Mutating a helical minibinder against a DUF1664 domain-containing protein from Oryza barthii

The starting design was an 82-residue minibinder with two helices, set against a helical, largely hydrophobic surface of this rice protein. All structures and binding outcomes here were computed from models of the complex, not measured.

Target sequence: MPPDLTSTTWPVSTTSRIPASHHPVPLRPPSSTVCRRRISFLPFITEGHLYLQKMKLCGINALKNSMILFYFSLVGDLKEVVVHIQRDIKTVGDSMSIKMQYLQSTANDIANVVGKSLENHMQLLDGQSKAMVSLINL

Starting binder sequence: DDDDDDDENKKKFKKMKKLAAKIVKNIVITLKSIKKILKLIDEGGDDADLDKIIKLWDIAEKAAKQVLKNKKKFKKTKKKIN

Predicted structure:
Amino acid sequence: MPPDLTSTTWPVSTTSRIPASHHPVPLRPPSSTVCRRRISFLPFITEGHLYLQKMKLCGINALKNSMILFYFSLVGDLKEVVVHIQRDIKTVGDSMSIKMQYLQSTANDIANVVGKSLENHMQLLDGQSKAMVSLINL
Amino acid sequence: DDDDDDDENKKKFKKMKKLAAKIVKNIVITLKSIKKILKLIDEGGDDADLDKIIKLWDIAEKAAKQVLKNKKKFKKTKKKIN
């Protein structure tokens, strides 16, 4: 299932609007034009040095949420690559009467790794949300 | 007769399987490296070890570029199979 470029890019950053006053005055790059650009896999895959330059300009912690969103987008893109490869191998293998068990097992292994990475990051995000709720209640 | 076409298609399919294995390997490297970067940022915040982050990013970028290159070769090899 590819990440849909036309739908919301996970408005996680937007949902933090309520505690906006909890963010002290941002770094003086005004409007954060450099830091606000949507992160996609393209800069990572083709222009990774520009992403690193953004880290230097905006500070590492300021890009944390953008990096998490980029990671989820990248996971989605890489999962799609695996799905297409698995489908193509099956199609060609069926046409050639070649057993595909080995390659399907490998694709299942990578799907498990991707799923585990997503689960770990969802647990991290959930832990951040629970910590914020606990602080609010105190 | 037509056995030469079958042998050529078997060689191309074997190449497809090798490319798929390389793609999977580099996907794992890419994801593991980015996960390590996120861990470093989470642990260190603005004091995170930037030199280590840059090295991990370079590893992830190189692996992701290999995914794209091998994906292109995979598609080309598939198209050559009739």

Along the binder's first helix, F13 lay against target I89, V92, G93, M96 and I98, while I27 and L31 met target L78. Farther along, binder I34 and L38 covered target M67 and Y71, and binder D42 formed a salt bridge with target K64. On the second helix, W57 sat among target F44, G48, L52, M67 and F70, F74 rested on target I85, D88 and I89, and K78 paired with target D88.

Mutations always refer to the binder. Each variant was made from, and compared with, the working design, meaning the best one up to that point.

1. K17D/I27E was predicted to bind much more weakly than the starting design. Binder I27 had rested on target L78, and K17 had only grazed target I89. The variant could not be placed reliably, so its contacts are unknown. A carboxylate against a leucine is a plausible cause, since it gives up water without gaining a partner, but the charge reversal at 17 may also have contributed.

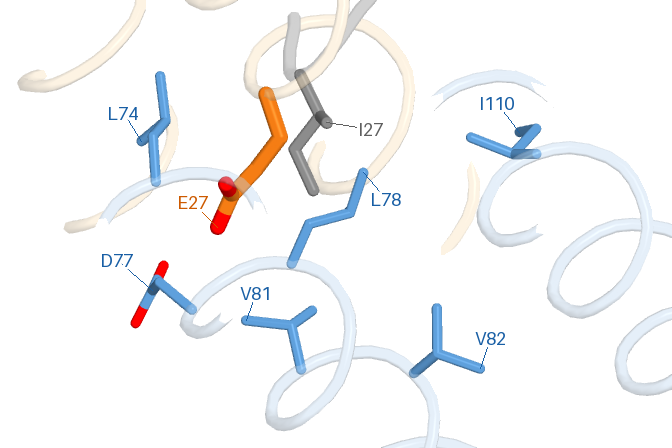
I27E near target L74, D77, L78, V81 and V82, with the old side chain in gray, the new one in orange and target residues in blue. Each close-up shows one of several predicted models, with close polar atoms joined by dashes; a bond that most other predictions lack is treated as absent in the text.

2. With F74Y, predicted binding was much weaker. The binder's phenylalanine had lain against target I85, D88 and I89, whereas the tyrosine variant gave no trustworthy pose. The only chemical difference is a hydroxyl, which suggests that this spot lacked either the room or a hydrogen-bonding partner for it.

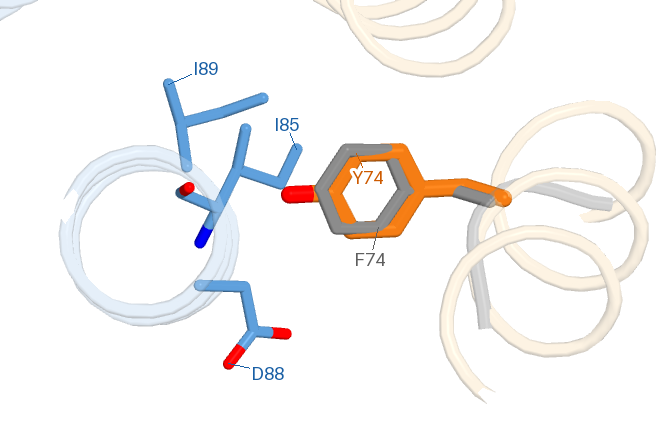
F74Y laid onto the earlier design's pose, beside target I85, D88 and I89.

3. N9E left predicted binding about where it was. Glutamate touched target M96 just as asparagine had. Elsewhere, binder L31 picked up target L74 and binder I37 let go of target M67. This position near the end of the interface seemed to tolerate a charge, but the mutation was not kept.

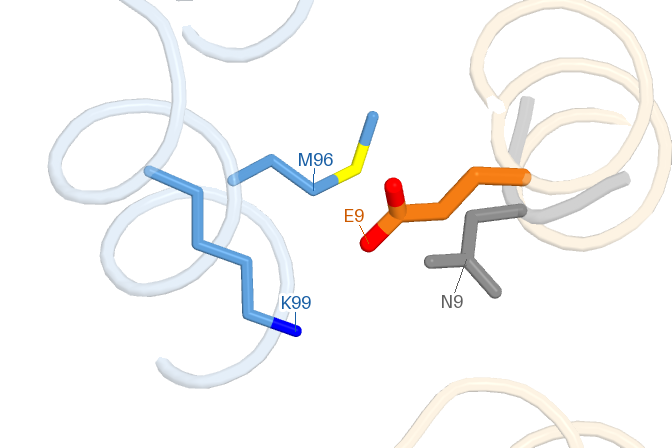
N9E with target M96 and K99, the old binder laid onto the new pose.

4. The F13I variant was predicted to bind more weakly. The ring had spanned target I89, V92, G93, M96 and I98, but isoleucine reached only V92 and M96. The pose shifted, and binder I41 traded target I60 for L63. Hydrophobic character alone was apparently not enough: a flat ring can lie over the shallow surface around a glycine, which a shorter, branched side chain covers less well.

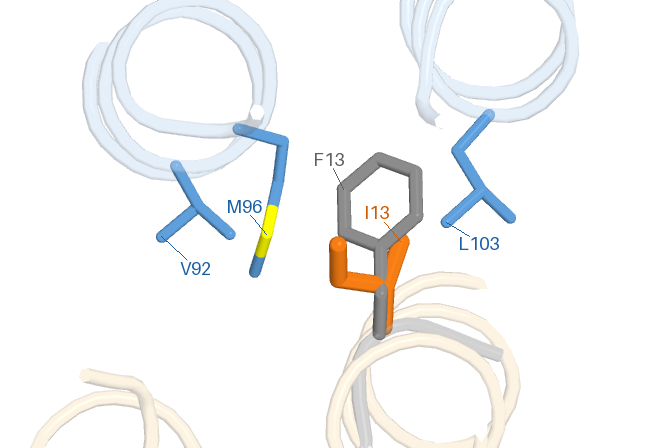
F13I with target V92, M96 and L103, the old binder laid onto the new pose.

5. W57I/K65F also weakened binding in the prediction. Isoleucine at 57 kept target L52 and found I45, but lost the tryptophan's contacts with target F44, G48, M67 and F70, and the binder moved. Binder K65 had only brushed target T46, and phenylalanine there found no lasting partner. Losing the large indole is the likelier explanation, although this pair could not separate the two effects.

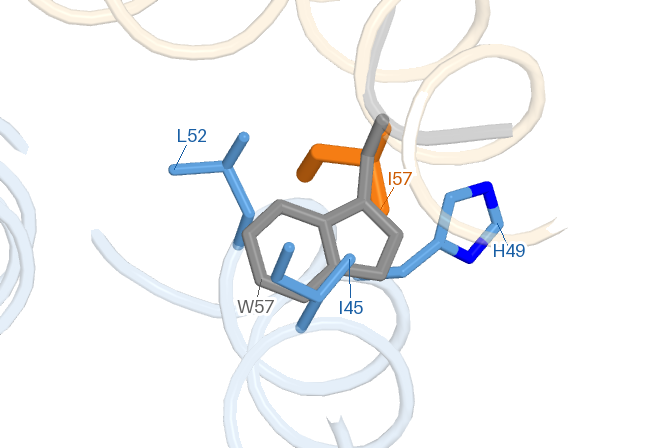
W57I with target I45, H49 and L52, the old binder laid onto the new pose.

6. For F13L/I34T, the models pointed to weaker binding. Leucine at 13, like isoleucine before it, held only target V92 and M96. Binder I34 had touched target F44, M67 and Y71, while the smaller, more polar threonine met F70, Y71 and L74 in a shifted pose. Binder T30 and L31 also gained target L74. The result fit a preference for the ring at 13, but the threonine's share was unresolved.

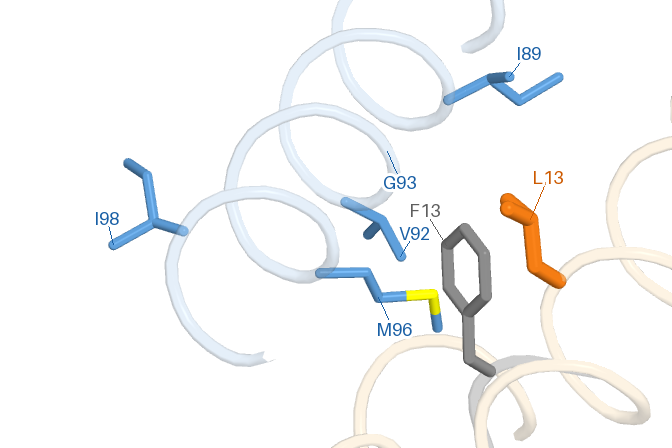
F13L beside target I89, V92, G93, M96 and I98.

7. L38I/E61L was predicted to bind much more tightly and became the working design. Isoleucine at 38 retained target M67 and Y71 and added I68. Glutamate at 61 had made only glancing contact with target F44, I45, G48 and H49, whereas leucine settled against them. Binder L31, I34 and W57 also gained target L74, F70 and M55, respectively. Replacing a charge beside a greasy patch makes chemical sense, as does a closer fit at 38, but neither mutation was tested alone.

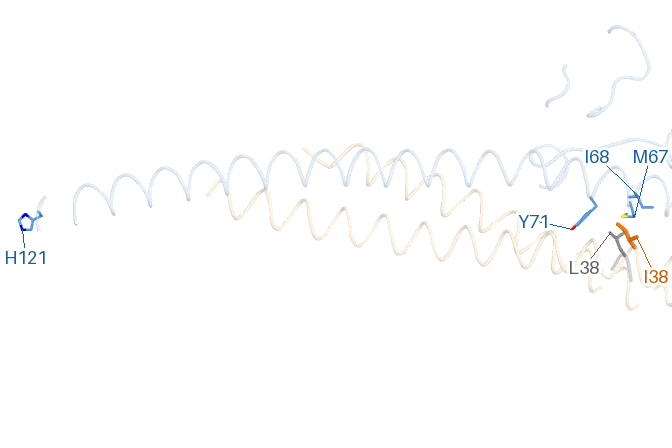
L38I beside target M67, I68, Y71 and H121.

8. I38F/I41Q was predicted to bind far more weakly than the new working design. Phenylalanine at 38 kept target M67, I68 and Y71 and even reached M132. Glutamine at 41 stayed on target I60 but exchanged K64 for M67. Binder L68 gained target F41, while binder K10, I37 and A60 lost target M96, M67 and F44, respectively. The bulky ring may have disturbed the fit, or the polar amide may have suited its nonpolar neighbors poorly.

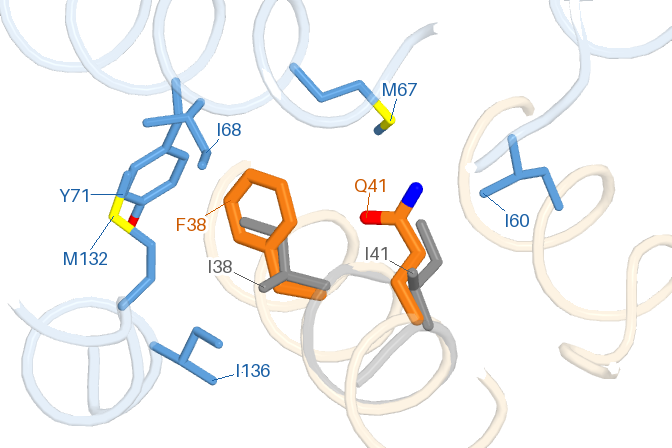
I38F/I41Q with target I60, M67, I68, Y71, M132 and I136, the old binder laid onto the new pose.

9. K10W/A64W gave weaker predicted binding. Tryptophan at 10 added target M100 to the existing M96 contact. Binder A64 had fitted against target F41 and F44, but tryptophan there kept only F41. The pose shifted, and binder W57 lost both target Y51 and its hydrogen bond to the backbone of target G48. One reading is that a large ring at 64 displaced the second helix, though an effect from position 10 cannot be excluded.

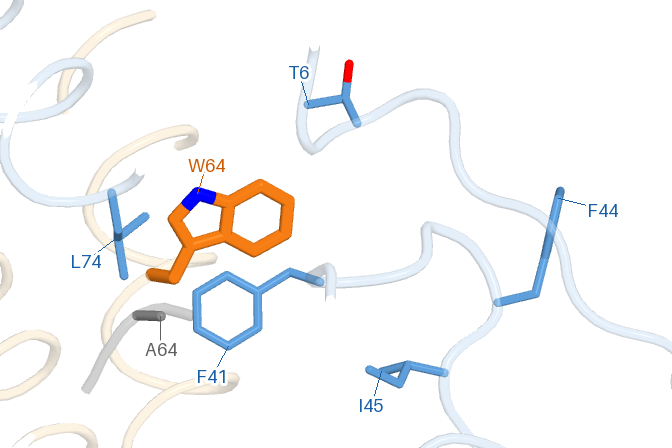
A64W with target T6, F41, F44, I45 and L74.

10. Binding was predicted to be much weaker for N9F/L68A. Phenylalanine at 9 turned a marginal contact with target M96 into fuller contact with V92 and M96. Binder L68 had leaned on target L42 and I45, and alanine made no consistent contact in its place. Uncovering that hydrophobic patch probably cost more than the new ring could supply, but the two mutations were only seen together.

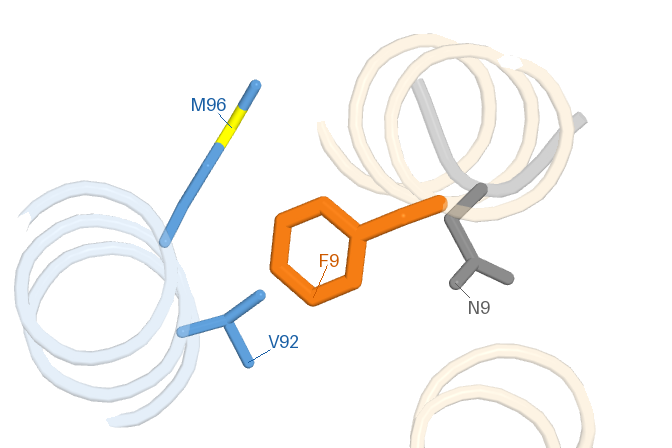
N9F beside target V92 and M96.

11. W57F on its own was predicted to bind more weakly. Phenylalanine still met target F44, G48, Y51 and L52, but it fell short of M55, M67 and F70. It also lacks the indole NH that had donated a hydrogen bond to the backbone of target G48. Together with the isoleucine variant, this suggested that the site favored tryptophan's reach, its hydrogen bond, or both.

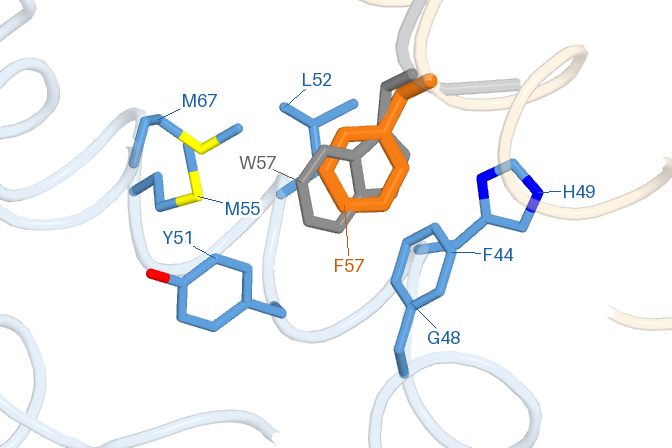
W57F among target F44, G48, H49, Y51, L52, M55 and M67.

12. K10L made no appreciable difference to predicted binding and was not carried forward. The binder's lysine had lain along target M96, and leucine only skimmed it. Lysine's long aliphatic stem can supply some nonpolar contact itself, so a more hydrophobic residue may have had little to add at this edge.

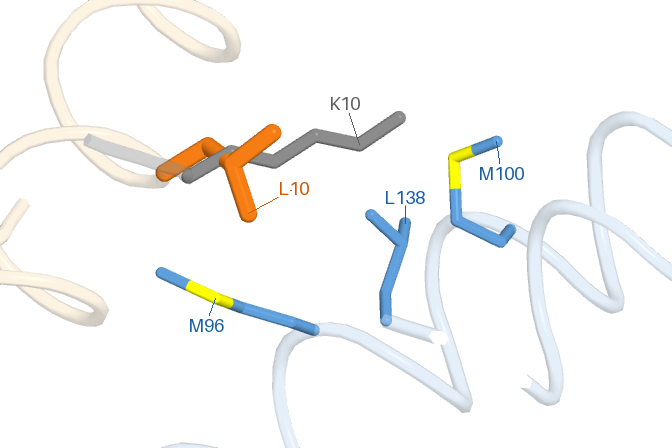
K10L with target M96, M100 and L138.

13. A20E was predicted to bind about as well as the working design, which stayed unchanged. Alanine had scarcely reached target I85 and I89, while glutamate lay against both and hydrogen-bonded to target Q86. Binder K17 gained target I89, and binder L61 lost target H49. The cost of partly shielding a carboxylate from water may have offset the new interactions.

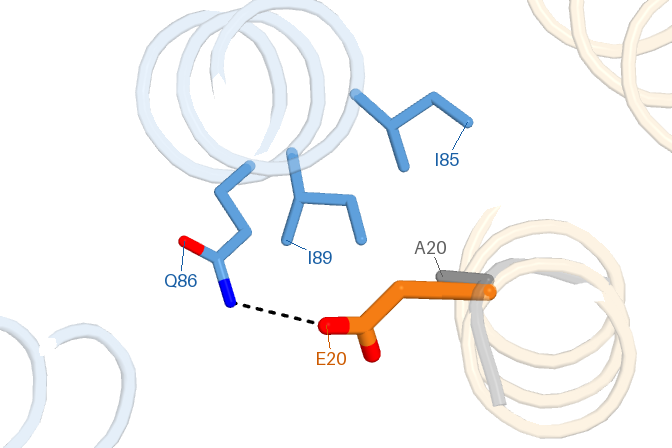
A20E beside target I85, Q86 and I89.

14. K10H/I38E was expected, from its model, to bind much more weakly. Histidine at 10 preserved the contact with target M96, but glutamate at 38 no longer held target M67, I68 or Y71. Binder L61 also lost target H49. Because position 10 had already tolerated leucine, suspicion fell mainly on the charge facing that nonpolar cluster, though I38E was not isolated.

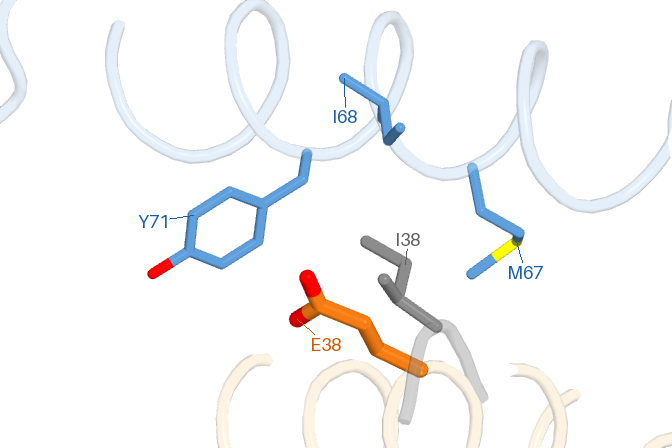
I38E beside target M67, I68 and Y71.

15. For A60V/N82S, the prediction was much weaker binding. Valine at 60 touched target F44 as alanine had, and the binder's terminal residue had no stable contact in either form. Nearby, binder W57 lost target M55 and binder L61 lost target I45. Valine is bulkier and less favorable in a helix, so it may have disturbed a close fit, but the contacts do not fully explain so large a drop.

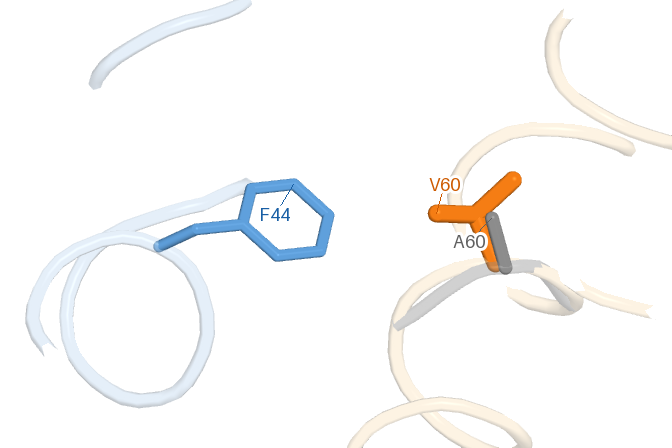
A60V against target F44, the old binder laid onto the new pose.

16. L50M was predicted to bind more tightly and became the working design. Leucine had been only loosely in touch with target K56 and I60, whereas methionine lay against target K56 and L63. Its longer, unbranched side chain probably reached this surface more easily. The predicted gain came even though binder I54 lost target L52 and binder W57 lost target M55.

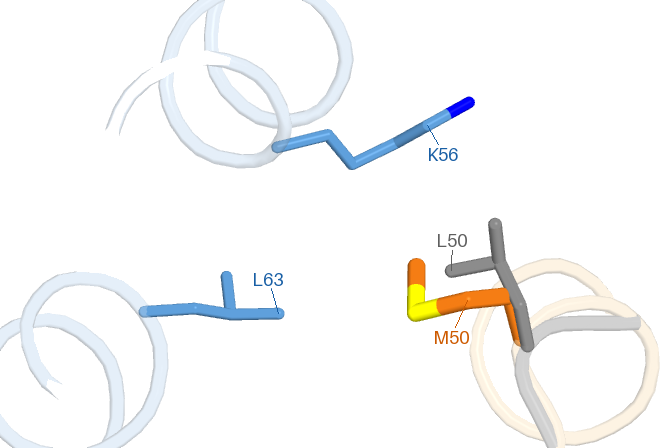
L50M with target K56 and L63, the old binder laid onto the new pose.

The best design overall carried L38I/L50M/E61L. It was predicted to bind much more tightly than the starting design, and its interface was modeled with confidence.

Final binder sequence: DDDDDDDENKKKFKKMKKLAAKIVKNIVITLKSIKKIIKLIDEGGDDADMDKIIKLWDIALKAAKQVLKNKKKFKKTKKKIN

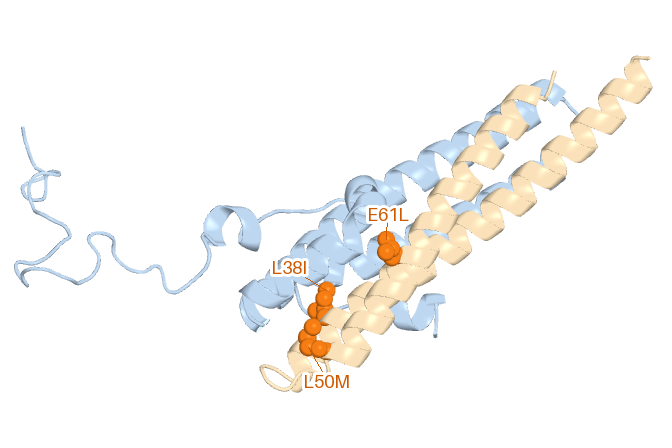
The whole final complex, with the target in pale blue, the binder in pale orange and the side chains that differ from the start as orange spheres.

The predictions favored a long hydrophobic face with side chains closely matched to each site. Single mutations gave the clearest evidence: binder F13 over target I89, V92, G93 and M96, F74 against target I85, D88 and I89, and W57 among target F44, Y51, L52, M67 and F70, with its hydrogen bond to the G48 backbone. At binder position 50, flexible methionine was preferred to leucine beside target K56 and L63.

Paired mutations, with less certainty, favored medium-sized aliphatic residues elsewhere: binder I38 on target M67, I68 and Y71, L61 on target F44, I45 and H49, and L68 on target L42 and I45. They were also consistent with keeping isoleucine at binder positions 27, 34 and 41, and alanine at 60 and 64, close to target F44 and F41. The salt bridges from binder D42 to target K64 and binder K78 to target D88 persisted but were never tested.

The models argued against shrinking the aromatics at binder positions 13 and 57 or adding a hydroxyl at 74. More tentatively, they disfavored acidic residues at 27, 38 and 61, extra bulk at 60 and 64, and trimming 68 to alanine. Single mutations at 9, 10 and 20 changed predicted binding little, even when they added a hydrogen bond.